# Reshaping a nanobody interface on an IS200-like transposase domain

The target is a transposase IS200-like domain-containing protein from Bacteroidota, and the binder is a nanobody.

Target sequence: MGSAYQIRDQELPYYFTFQVVGWADVFSRQIYRDIVIDSFKYCQLNKGMKLYAYVIMTNHVHTIIASTANDLSGLVRDFKKYTSKQILKAASENKQESL

Starting binder sequence: QVQLVESGGGPVEAGGSLRLSCAASGRTFSTDLMAWFRQAPGKEREFLSVLIVKSGGFSIADSVKGRFTMSRDPAKITVYLQMNGLKPEDTAVYYCAAFESPSRPGLMPLTEFKDWGQGTQVTVSS

Backbone model:
């Protein structure tokens, strides 16, 4: 899997963009914005995230973060994995309710 | 409260260089990071660079990597943005921001952030 981004300096702050591919307005709904907020809280408590600032756009999130463990690449990977999983779970449950 | 003053903007021809400065004053003892953003008319603010005040380590946005660098004056809370190979699309107001180390757990929406400088205009002509 090729990535457009590589984190080279694990101790530096990082302007990180998280995007849900193929879903242009995912964050127009509060439930999905709340998932991002919960992921920030989780990562600050459990994954060594220092969260300096964030903004949630309609289809992506920008954030300024650093790793207290100097493992920024691991932090970014864990945030992406957790957040994507929770978004997909919530989306599946909404489709079931609509049916 | 931290006061930020950007300077060094102005007109420049394409291919030229500028060095922007941002001086911080006031209660600067808790400032952990300083950053540069820019905003063109009708667009959202765009991140350019962020620097750790204590060490001088910095990150640069991919859109300007290779052309822009960030640095600091270790004797005072002042940061610089060196901009080379300027293009007309670099025309914008350039803003400086200062960030405190976050409390745990903390949330700071960038849209609610108030510690911006007044900005300095960069205009790149072809």
């Amino acid at each position: 899997m090729g990535s457009a981004y590589q984190i080279r300096d694990q101790e530096l702050p990082y302007y990180f963009t998280f995007q849900v591919v193929g879903w242009a307005d995912v964050f127009s709904r509060q439930i999905y914005r709340d998932i991002v907020i919960d992921s920030f809280k989780y990562c600050q408590l459990n994954k060594g995230m220092k969260l300096y600032a964030y903004v949630i756009m309609t289809n992506h999130v920008h954030t300024i973060i650093a790793s207290t463990a100097n493992d920024l690449s691991g932090l970014v990977r864990d945030f992406k994995k957790y957040t994507s999983k929770q978004i997909l779970k919530a989306a599946s449950e909404n489709k079931q309710e609509s049916l | 409260q931290v006061q930020l003053v950007e300077s060094g903007g102005g007109p420049v021809e394409a291919g030229g260089s500028l060095r922007l400065s941002c001086a911080a004053s006031g209660r600067t003892f808790s400032t952990d990071l300083m950053a540069w953003f820019r905003q063109a008319p009708g667009k959202e603010r765009e991140f350019l660079s962020v620097l750790i005040v204590k060490s001088g380590g910095f990150s640069i946005a991919d859109s300007v990597k290779g052309r822009f660098t960030m640095s600091r004056d270790p004797a005072k809370i002042t940061v610089y943005l060196q901009m080379n190979g300027l293009k007309p699309e670099d025309t914008a107001v350039y803003y400086c921001a200062a960030f405190e180390s976050p409390s745990r757990p903390g949330l700071m929406p960038l849209t609610e952030f108030k510690d911006w400088g007044q900005g300095t205009q960069v205009t790149v002509s072809s």

Every structure here is modelled, and every effect on binding is a computed judgement, drawn from how a structure prediction model scored the interface; nothing was measured. Residues are numbered sequentially along each chain, not by an antibody scheme.

## CDR2 and the far end of CDR3

The first variant combined two edits to the starting binder, Gly57Ile in CDR2 and Glu112Tyr late in CDR3. Gly57 only grazed the target's Leu12, a loop residue, and Glu112 had no lasting contact with the target. Together the edits made a poorer predicted binder, so the starting design remained the current lead. The model did not settle on a reliable pose, which leaves no new contacts to interpret and no way to say which edit was responsible.

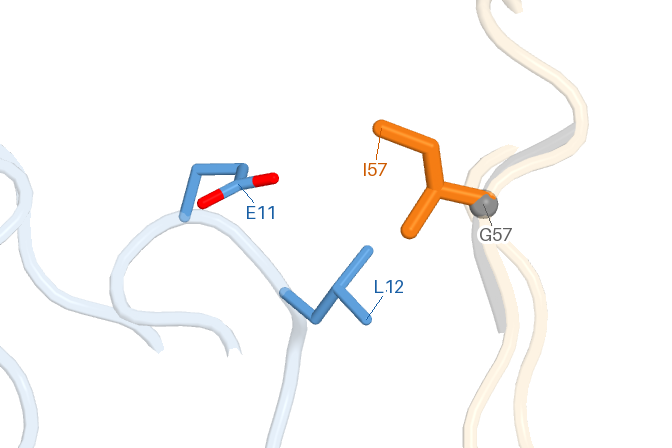
Close-up of Gly57Ile, the variant laid onto the earlier design's pose, with the old side chain gray, the new one orange and the target's Glu11 and Leu12 blue. These views use one predicted model apiece and draw its polar contacts as dashes; the text counts only contacts that most of the models share.

The next variant carried a single edit, Ile52Val, also in CDR2. Ile52 packed against the target's Leu12 and Pro13. Predicted binding was stronger, and Val52 was carried forward in the current lead. The shorter valine kept the contact with Pro13 but gave up the one with Leu12. Both side chains are nonpolar, so the slimmer one may simply fit better here, though the contacts alone do not explain the gain.

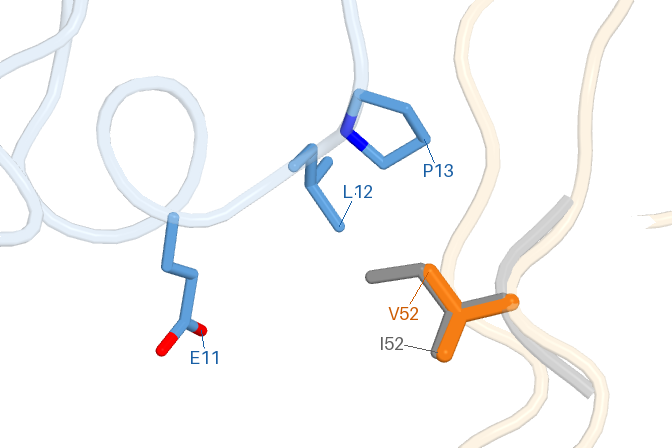
Close-up of Ile52Val beside the target's Glu11, Leu12 and Pro13.

Gly57Ile and Glu112Tyr were then paired again, now on the lead containing Val52. The old residues were placed as before, with Gly57 lightly touching Leu12 and Glu112 free of the target. The pair again gave weaker predicted binding, and neither edit was kept. This time the binder sat in a different pose, in which neither Ile57 nor Tyr112 held a stable contact. The shift in pose goes with the loss, but does not show which edit caused it.

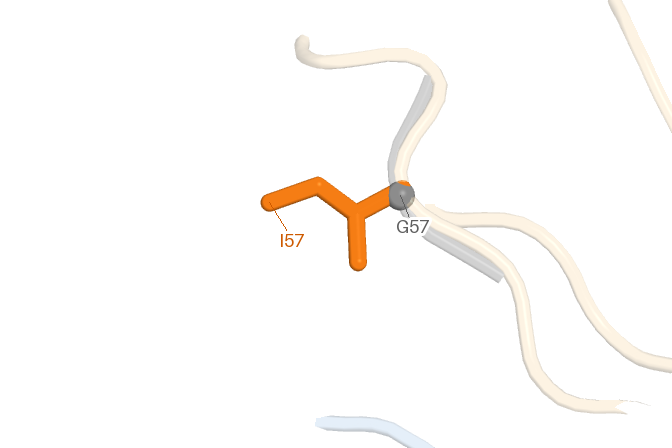
Close-up of Gly57Ile, with the old binder laid onto the new pose; no target residue lies close enough to be drawn.

Glu112Tyr was next made alone. Glu112 still had no steady target contact in the lead. The variant was a far poorer predicted binder, and Glu112 stayed. No dependable pose emerged. The edit swaps a negative charge for a large aromatic ring, but since Glu112 does not touch the target, the contacts cannot say why this matters. The result does show that this edit is harmful by itself in the model.

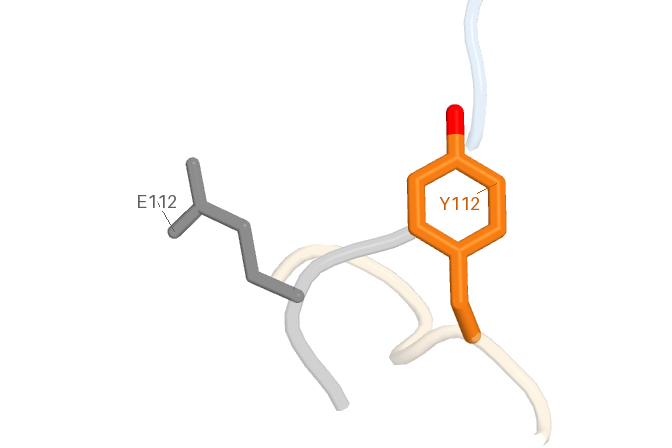
Close-up of Glu112Tyr, the variant laid onto the earlier design's pose; no target residue lies close enough to be drawn.

## CDR2 beside the target's Glu11, Leu12 and Pro13

Phe58Tyr changed a CDR2 residue that made only slight contact with Leu12. Predicted binding improved, and Tyr58 joined Val52 in the current lead. Tyr58 touched Leu12 as lightly as Phe58 had, while Pro105, away in CDR3, now packed against the target's Leu45. Tyrosine keeps the aromatic ring and adds a polar hydroxyl, a mild change that may suit a partly exposed position, but the direct contacts do not account for the gain.

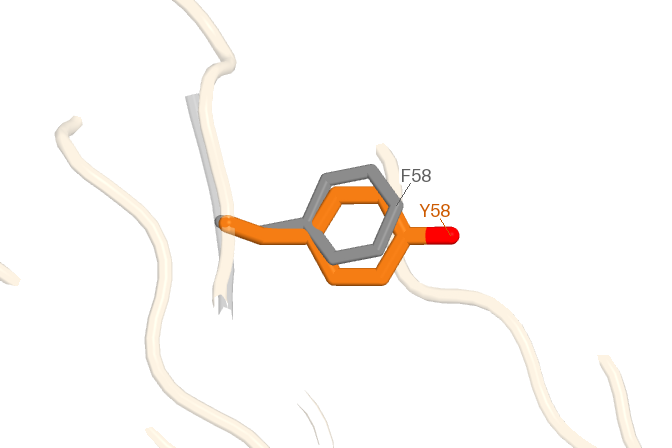
Close-up of Phe58Tyr; no target residue lies close enough to be drawn.

Two CDR2 edits followed together, Val52Lys and Gly57Ile. Val52 packed on Pro13, and Gly57 brushed Leu12. The double variant was a better predicted binder, so Lys52 and Ile57 both entered the current lead. Lys52 formed a salt bridge with the target's Glu11 and still packed on Pro13, despite sitting near the like-charged Lys50 of the target. Ile57 packed on Leu12. A positive charge facing an acid and a nonpolar side chain facing a leucine are both sensible matches, but the pair was tested as one, so the credit cannot be divided.

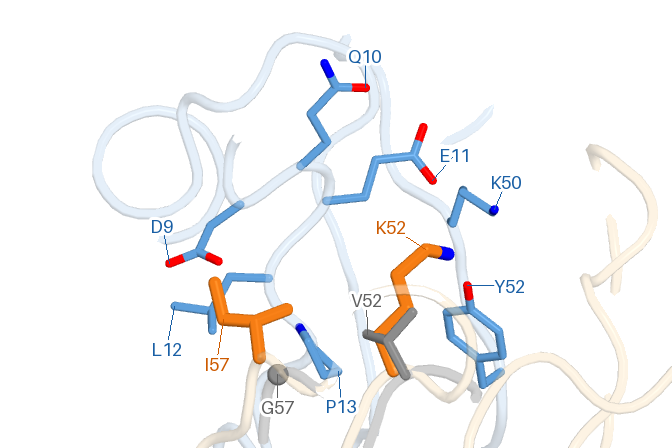
Close-up of Val52Lys and Gly57Ile near the target's Asp9, Gln10, Glu11, Leu12, Pro13, Lys50 and Tyr52.

Ser59Phe in CDR2 was combined with Leu110Ile in CDR3. The side chain of Ser59 hydrogen-bonded to the backbone of the target's Pro13. Leu110 shared a backbone-to-backbone hydrogen bond with Tyr54 and packed on Val55. Predicted binding fell steeply, and both original residues were retained. The model gave no trustworthy pose. Phenylalanine's side chain cannot form the hydrogen bond that serine made, which is one plausible cost, but the two edits were not separated.

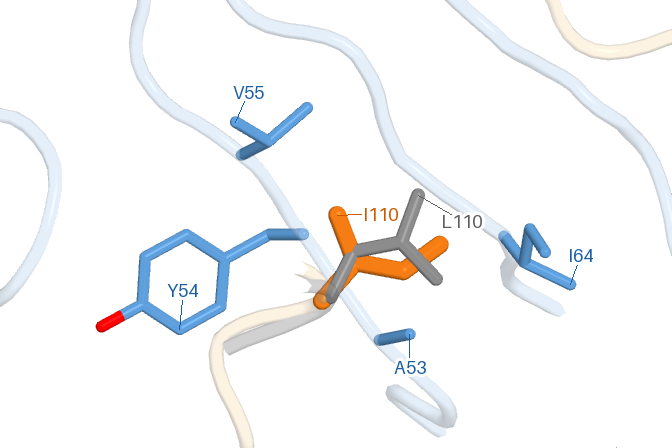
Close-up of Leu110Ile near the target's Ala53, Tyr54, Val55 and Ile64.

## CDR1 and the CDR3 loop

Leu33Glu in CDR1 was made with Pro109Arg in CDR3. Leu33 packed on the target's Pro13 and Tyr52, and Pro109 packed on Tyr54. This was a far poorer predicted binder, and the lead was unchanged. No reliable pose was found. Both edits put a charged side chain where a nonpolar one had been packing, which probably suits these surfaces badly, though either edit could have done most of the harm.

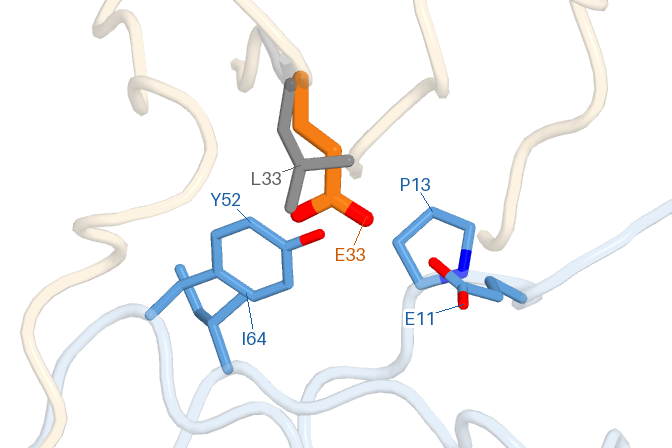
Close-up of Leu33Glu, the variant laid onto the earlier design's pose, near the target's Glu11, Pro13, Tyr52 and Ile64.

Gly106Asp and Met108Glu placed two acids in CDR3. Gly106 made a hydrogen bond to Gln44 through its backbone, and Met108 shared a backbone-to-backbone hydrogen bond with Tyr54. Predicted binding was much weaker, and neither acid was kept. Asp106 was left with light contacts to Lys41 and Gln44, and Glu108 with a light one to Tyr54; both hydrogen bonds were gone. Their loss probably contributed, and having Asp106 near the positive Lys41 did not make up for it. The two edits remain entangled.

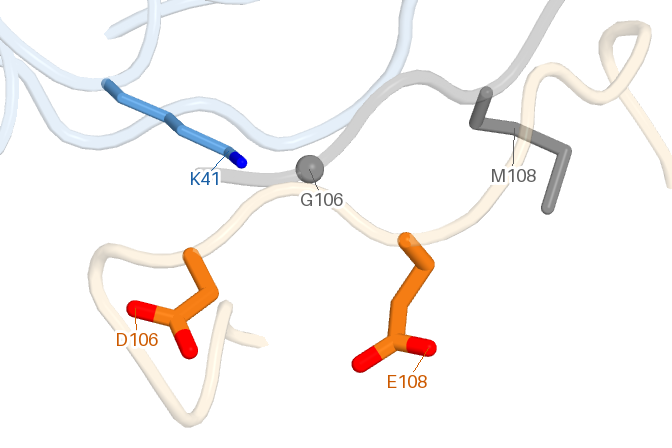
Close-up of Met108Glu and Gly106Asp, with the old binder laid onto the new pose, near the target's Lys41.

Leu33Tyr tested position 33 on its own. Leu33 was still packed against Pro13 and Tyr52. The tyrosine variant was a far poorer predicted binder, so Leu33 stayed. With no dependable pose, its new surroundings are unknown. Tyrosine is bulkier and more polar than leucine, and either property may be poorly tolerated in this spot.

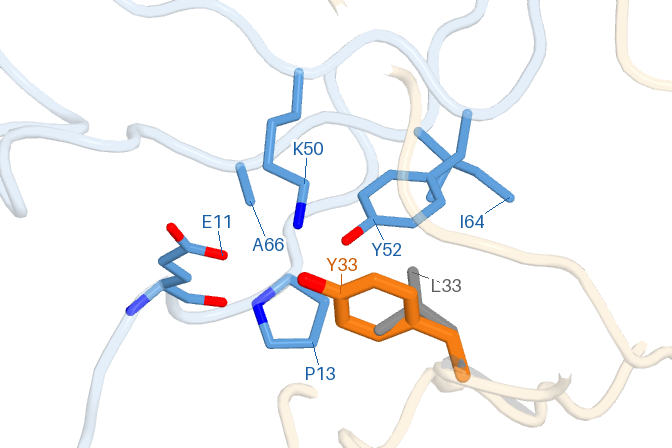
Close-up of Leu33Tyr, the variant laid onto the earlier design's pose, near the target's Glu11, Pro13, Lys50, Tyr52, Ile64 and Ala66.

Leu110His changed the CDR3 residue that bonded backbone to backbone with Tyr54 and packed on Val55. Predicted binding was essentially unchanged, and the current lead kept Leu110. His110 held no steady contact. Elsewhere, the backbone of Leu107 gained a hydrogen bond to Gln44, and Met108 packed on Ile37 and Phe40. Against that, Lys52 lost its salt bridge with Glu11, Ser101 its hydrogen bond to Lys50, and Pro102 its packing on Leu51. The gains and losses may roughly cancel.

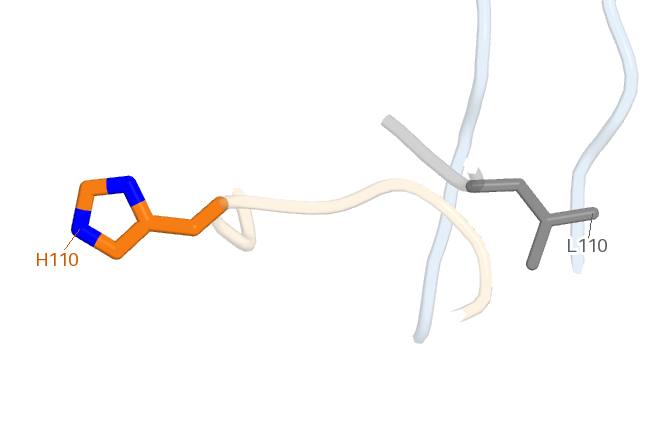
Close-up of Leu110His, with the old binder laid onto the new pose; no target residue lies close enough to be drawn.

## CDR2 position 57, then CDR1 with CDR3

Ile57Lys replaced the isoleucine that packed on Leu12. The result was a poorer predicted binder, and Ile57 was retained. Lys57 formed salt bridges with the target's Asp9 and Glu11 and still packed on Leu12. However, Lys52 lost its own salt bridge with Glu11, and Pro105 no longer packed on Leu45. Two nearby lysines repel each other and may have competed for the same acid, so the added charge brought less than its new contacts suggest.

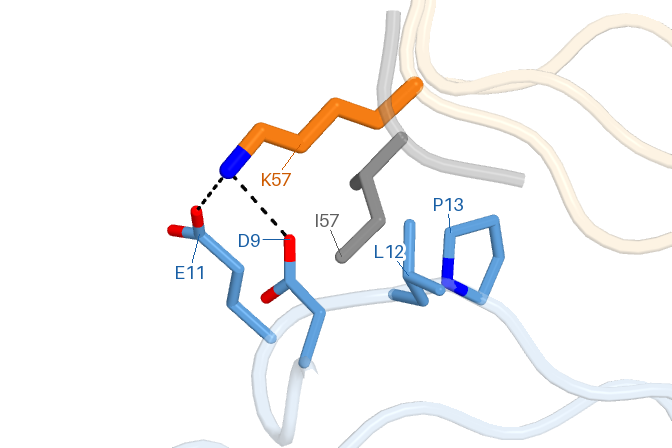
Close-up of Ile57Lys near the target's Asp9, Glu11, Leu12 and Pro13.

Asp32Thr in CDR1 was paired with Leu107Trp in CDR3. Asp32 formed a salt bridge with Lys50, and also hydrogen-bonded to and packed on Tyr52. Leu107 packed on Ile37, Phe40 and Tyr54. Predicted binding dropped sharply, and both original residues stayed. The pose was not reliable. Threonine has no charge with which to pair Lys50, and tryptophan is much larger than leucine; either change could be costly, and the test does not tell them apart.

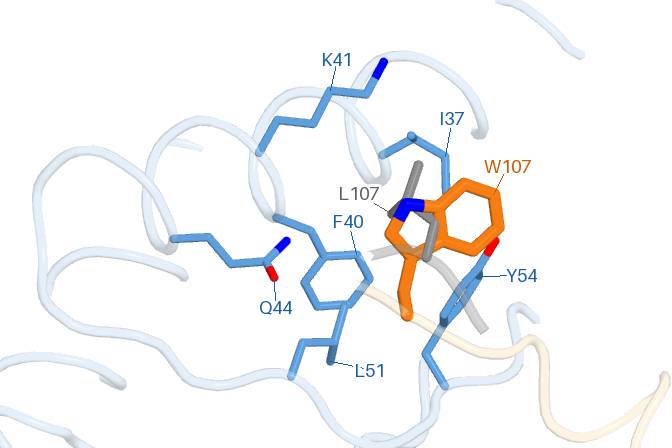
Close-up of Leu107Trp near the target's Ile37, Phe40, Lys41, Gln44, Leu51 and Tyr54.

## CDR3 position 110 and CDR2 positions 57 and 59

Leu110Phe returned to the residue that bonded with Tyr54 and packed on Val55. It made no real difference to predicted binding, so the lead was left as it was. Phe110 touched Tyr54 only lightly. Met108 gained packing on Ile37, Phe40 and Lys41, while Ser101 lost its hydrogen bond to Lys50, Pro102 its packing on Leu51 and Pro105 its packing on Leu45. The new contacts made by Met108 may have offset those losses.

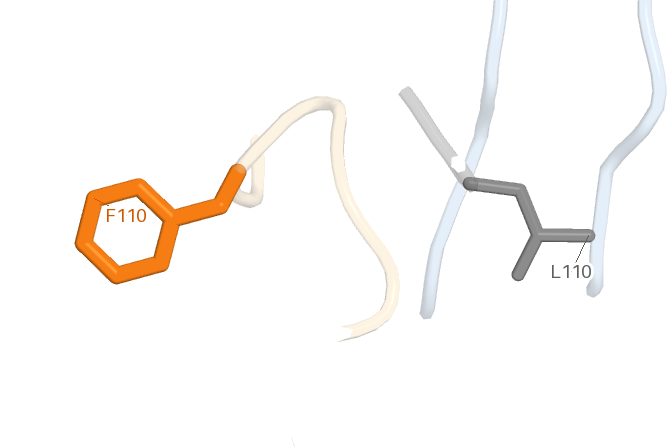
Close-up of Leu110Phe, with the old binder laid onto the new pose; no target residue lies close enough to be drawn.

Ile57Leu and Ser59Asn were made together in CDR2. Ile57 packed on Leu12, and the side chain of Ser59 hydrogen-bonded to the backbone of Pro13. The pair was a far poorer predicted binder, and neither edit was adopted. Yet Leu57 still packed on Leu12, and Asn59 still made the hydrogen bond to Pro13's backbone. The listed contacts therefore do not explain the drop, and the edits cannot be judged separately.

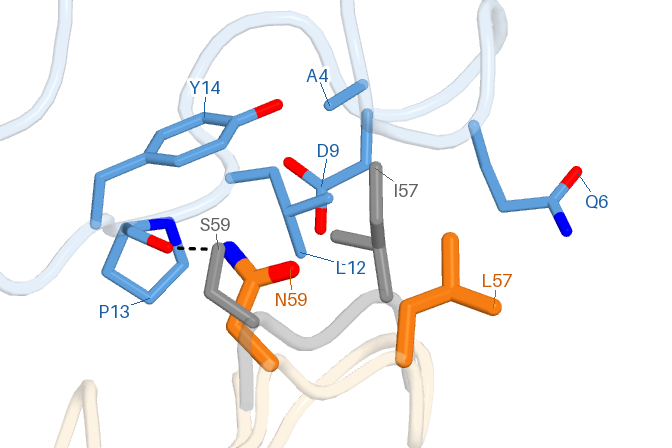
Close-up of Ile57Leu and Ser59Asn near the target's Ala4, Gln6, Asp9, Leu12, Pro13 and Tyr14.

## CDR3 at Lys50, and CDR2 at Leu12

Ser101Asn altered a CDR3 residue that hydrogen-bonded to the target's Lys50. Predicted binding held level, and Ser101 was kept. Asn101 made the same hydrogen bond. Both side chains are polar and uncharged, which probably explains why the exchange was neutral.

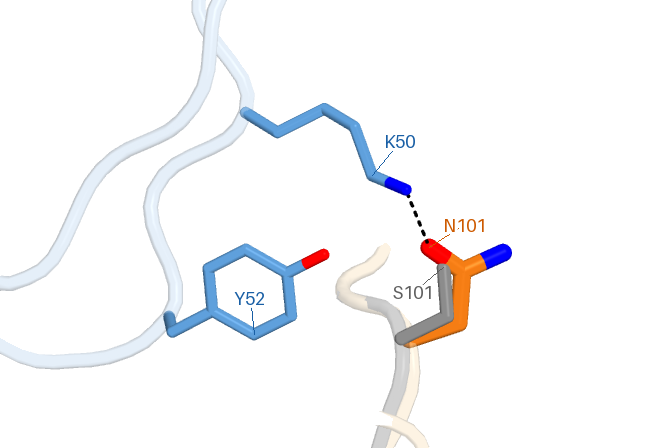
Close-up of Ser101Asn near the target's Lys50 and Tyr52.

Ile57His again replaced the side chain packed on Leu12. Predicted binding was far weaker, and Ile57 remained in the lead. His57 hydrogen-bonded to Asp9 but no longer packed on Leu12. Phe37, in the binder's framework, lost its packing on Tyr15, and Pro105 its packing on Leu45. One new polar contact probably could not repay the nonpolar ones that were lost.

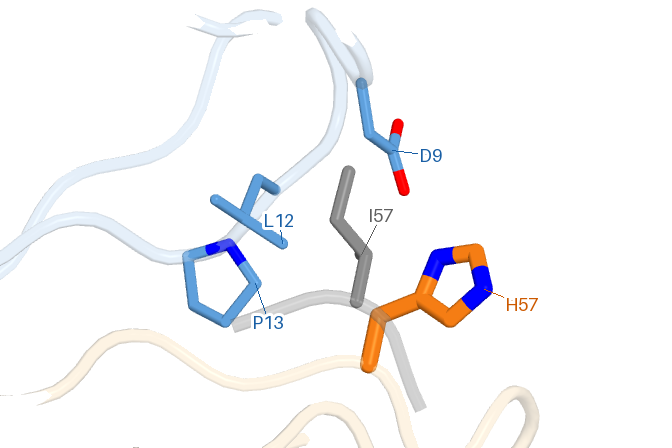
Close-up of Ile57His near the target's Asp9, Leu12 and Pro13.

## The CDR3 stretch from 107 to 110

Leu110Tyr gave up the leucine that bonded with Tyr54 and packed on Val55. It was about as good a predicted binder as the lead, and was not carried forward. Tyr110 had no steady contact. Met108 gained packing on Ile37, Phe40 and Lys41, while Leu107 lost Ile37 and Phe40, and Pro105 lost Leu45. Met108 seems to have taken over part of Leu107's nonpolar role, which may be why little changed overall.

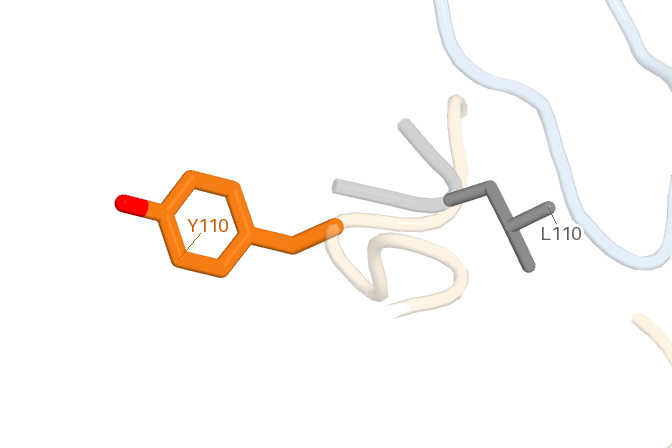
Close-up of Leu110Tyr, with the old binder laid onto the new pose; no target residue lies close enough to be drawn.

Pro109Gln changed the proline that packed on Tyr54. Predicted binding was again about equal, and Pro109 stayed. Gln109 only skimmed Tyr54. Ile57 gained packing on Pro13, but Ser101 lost its hydrogen bond to Lys50 and Pro105 its packing on Leu45. An uncharged polar side chain appears tolerable here, with the small contact changes roughly balancing.

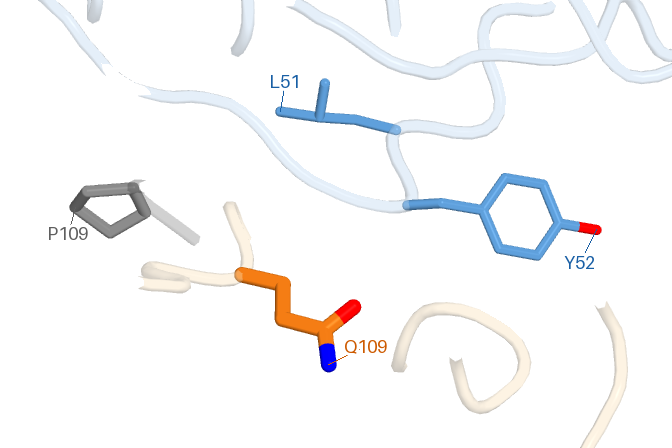
Close-up of Pro109Gln, with the old binder laid onto the new pose, near the target's Leu51 and Tyr52.

## The best design and what this target wants

The best design was the lead carrying Ile52Lys, Gly57Ile and Phe58Tyr relative to the start. It is a far better predicted binder than the starting nanobody, and its modelled interface is confident.

Final binder sequence: QVQLVESGGGPVEAGGSLRLSCAASGRTFSTDLMAWFRQAPGKEREFLSVLKVKSGIYSIADSVKGRFTMSRDPAKITVYLQMNGLKPEDTAVYYCAAFESPSRPGLMPLTEFKDWGQGTQVTVSS

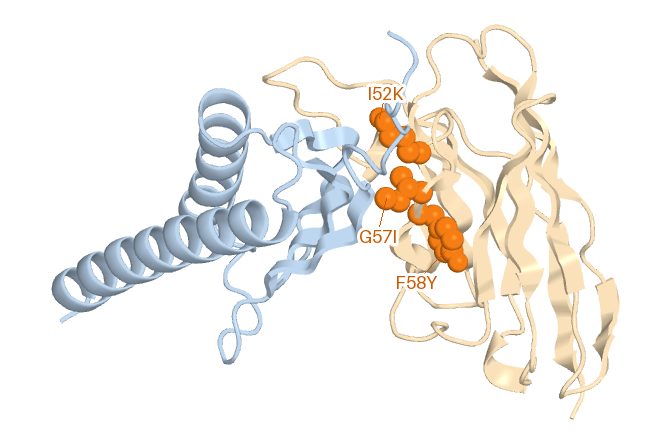
The whole final complex, target pale blue and binder pale orange, with the side chains that differ from the start shown as orange spheres.

In CDR2, the predictions favor a lysine at 52, facing the target's Glu11 and resting on Pro13, alongside an isoleucine at 57 against Leu12. Those two arrived together, so their shares are unknown. With Lys52 in place, lysine and histidine at 57 were both predicted to be worse, which argues for a nonpolar side chain there; leucine was tried only alongside Ser59Asn, so it remains unresolved. Tyrosine is favored over phenylalanine at 58. Ser59 is best left alone: both variants that changed it fared badly, though each carried a second edit.

In CDR1, position 33 favors leucine against Pro13 and Tyr52. Tyrosine failed there alone, and glutamate failed in a pair. Asp32 offers a negative charge to Lys50 and is worth keeping, although its replacement was never tested alone.

In CDR3, nonpolar side chains at 107 and 108 suit the surface formed by Ile37, Phe40 and Tyr54. The predictions advise against acids at 106 and 108 together, and give reason for caution about a larger residue at 107. Position 101 accepts serine or asparagine beside Lys50. Position 109 accepts proline or glutamine, while arginine is doubtful. Position 110 is forgiving: histidine, phenylalanine and tyrosine all matched leucine. Glu112 should stay, even though it touches nothing on the target, because tyrosine there was predicted to be very costly.

The wider lesson is that a new contact is not automatically a gain. Lysine and histidine at 57 each found acidic partners, yet the interface as a whole was predicted to be weaker.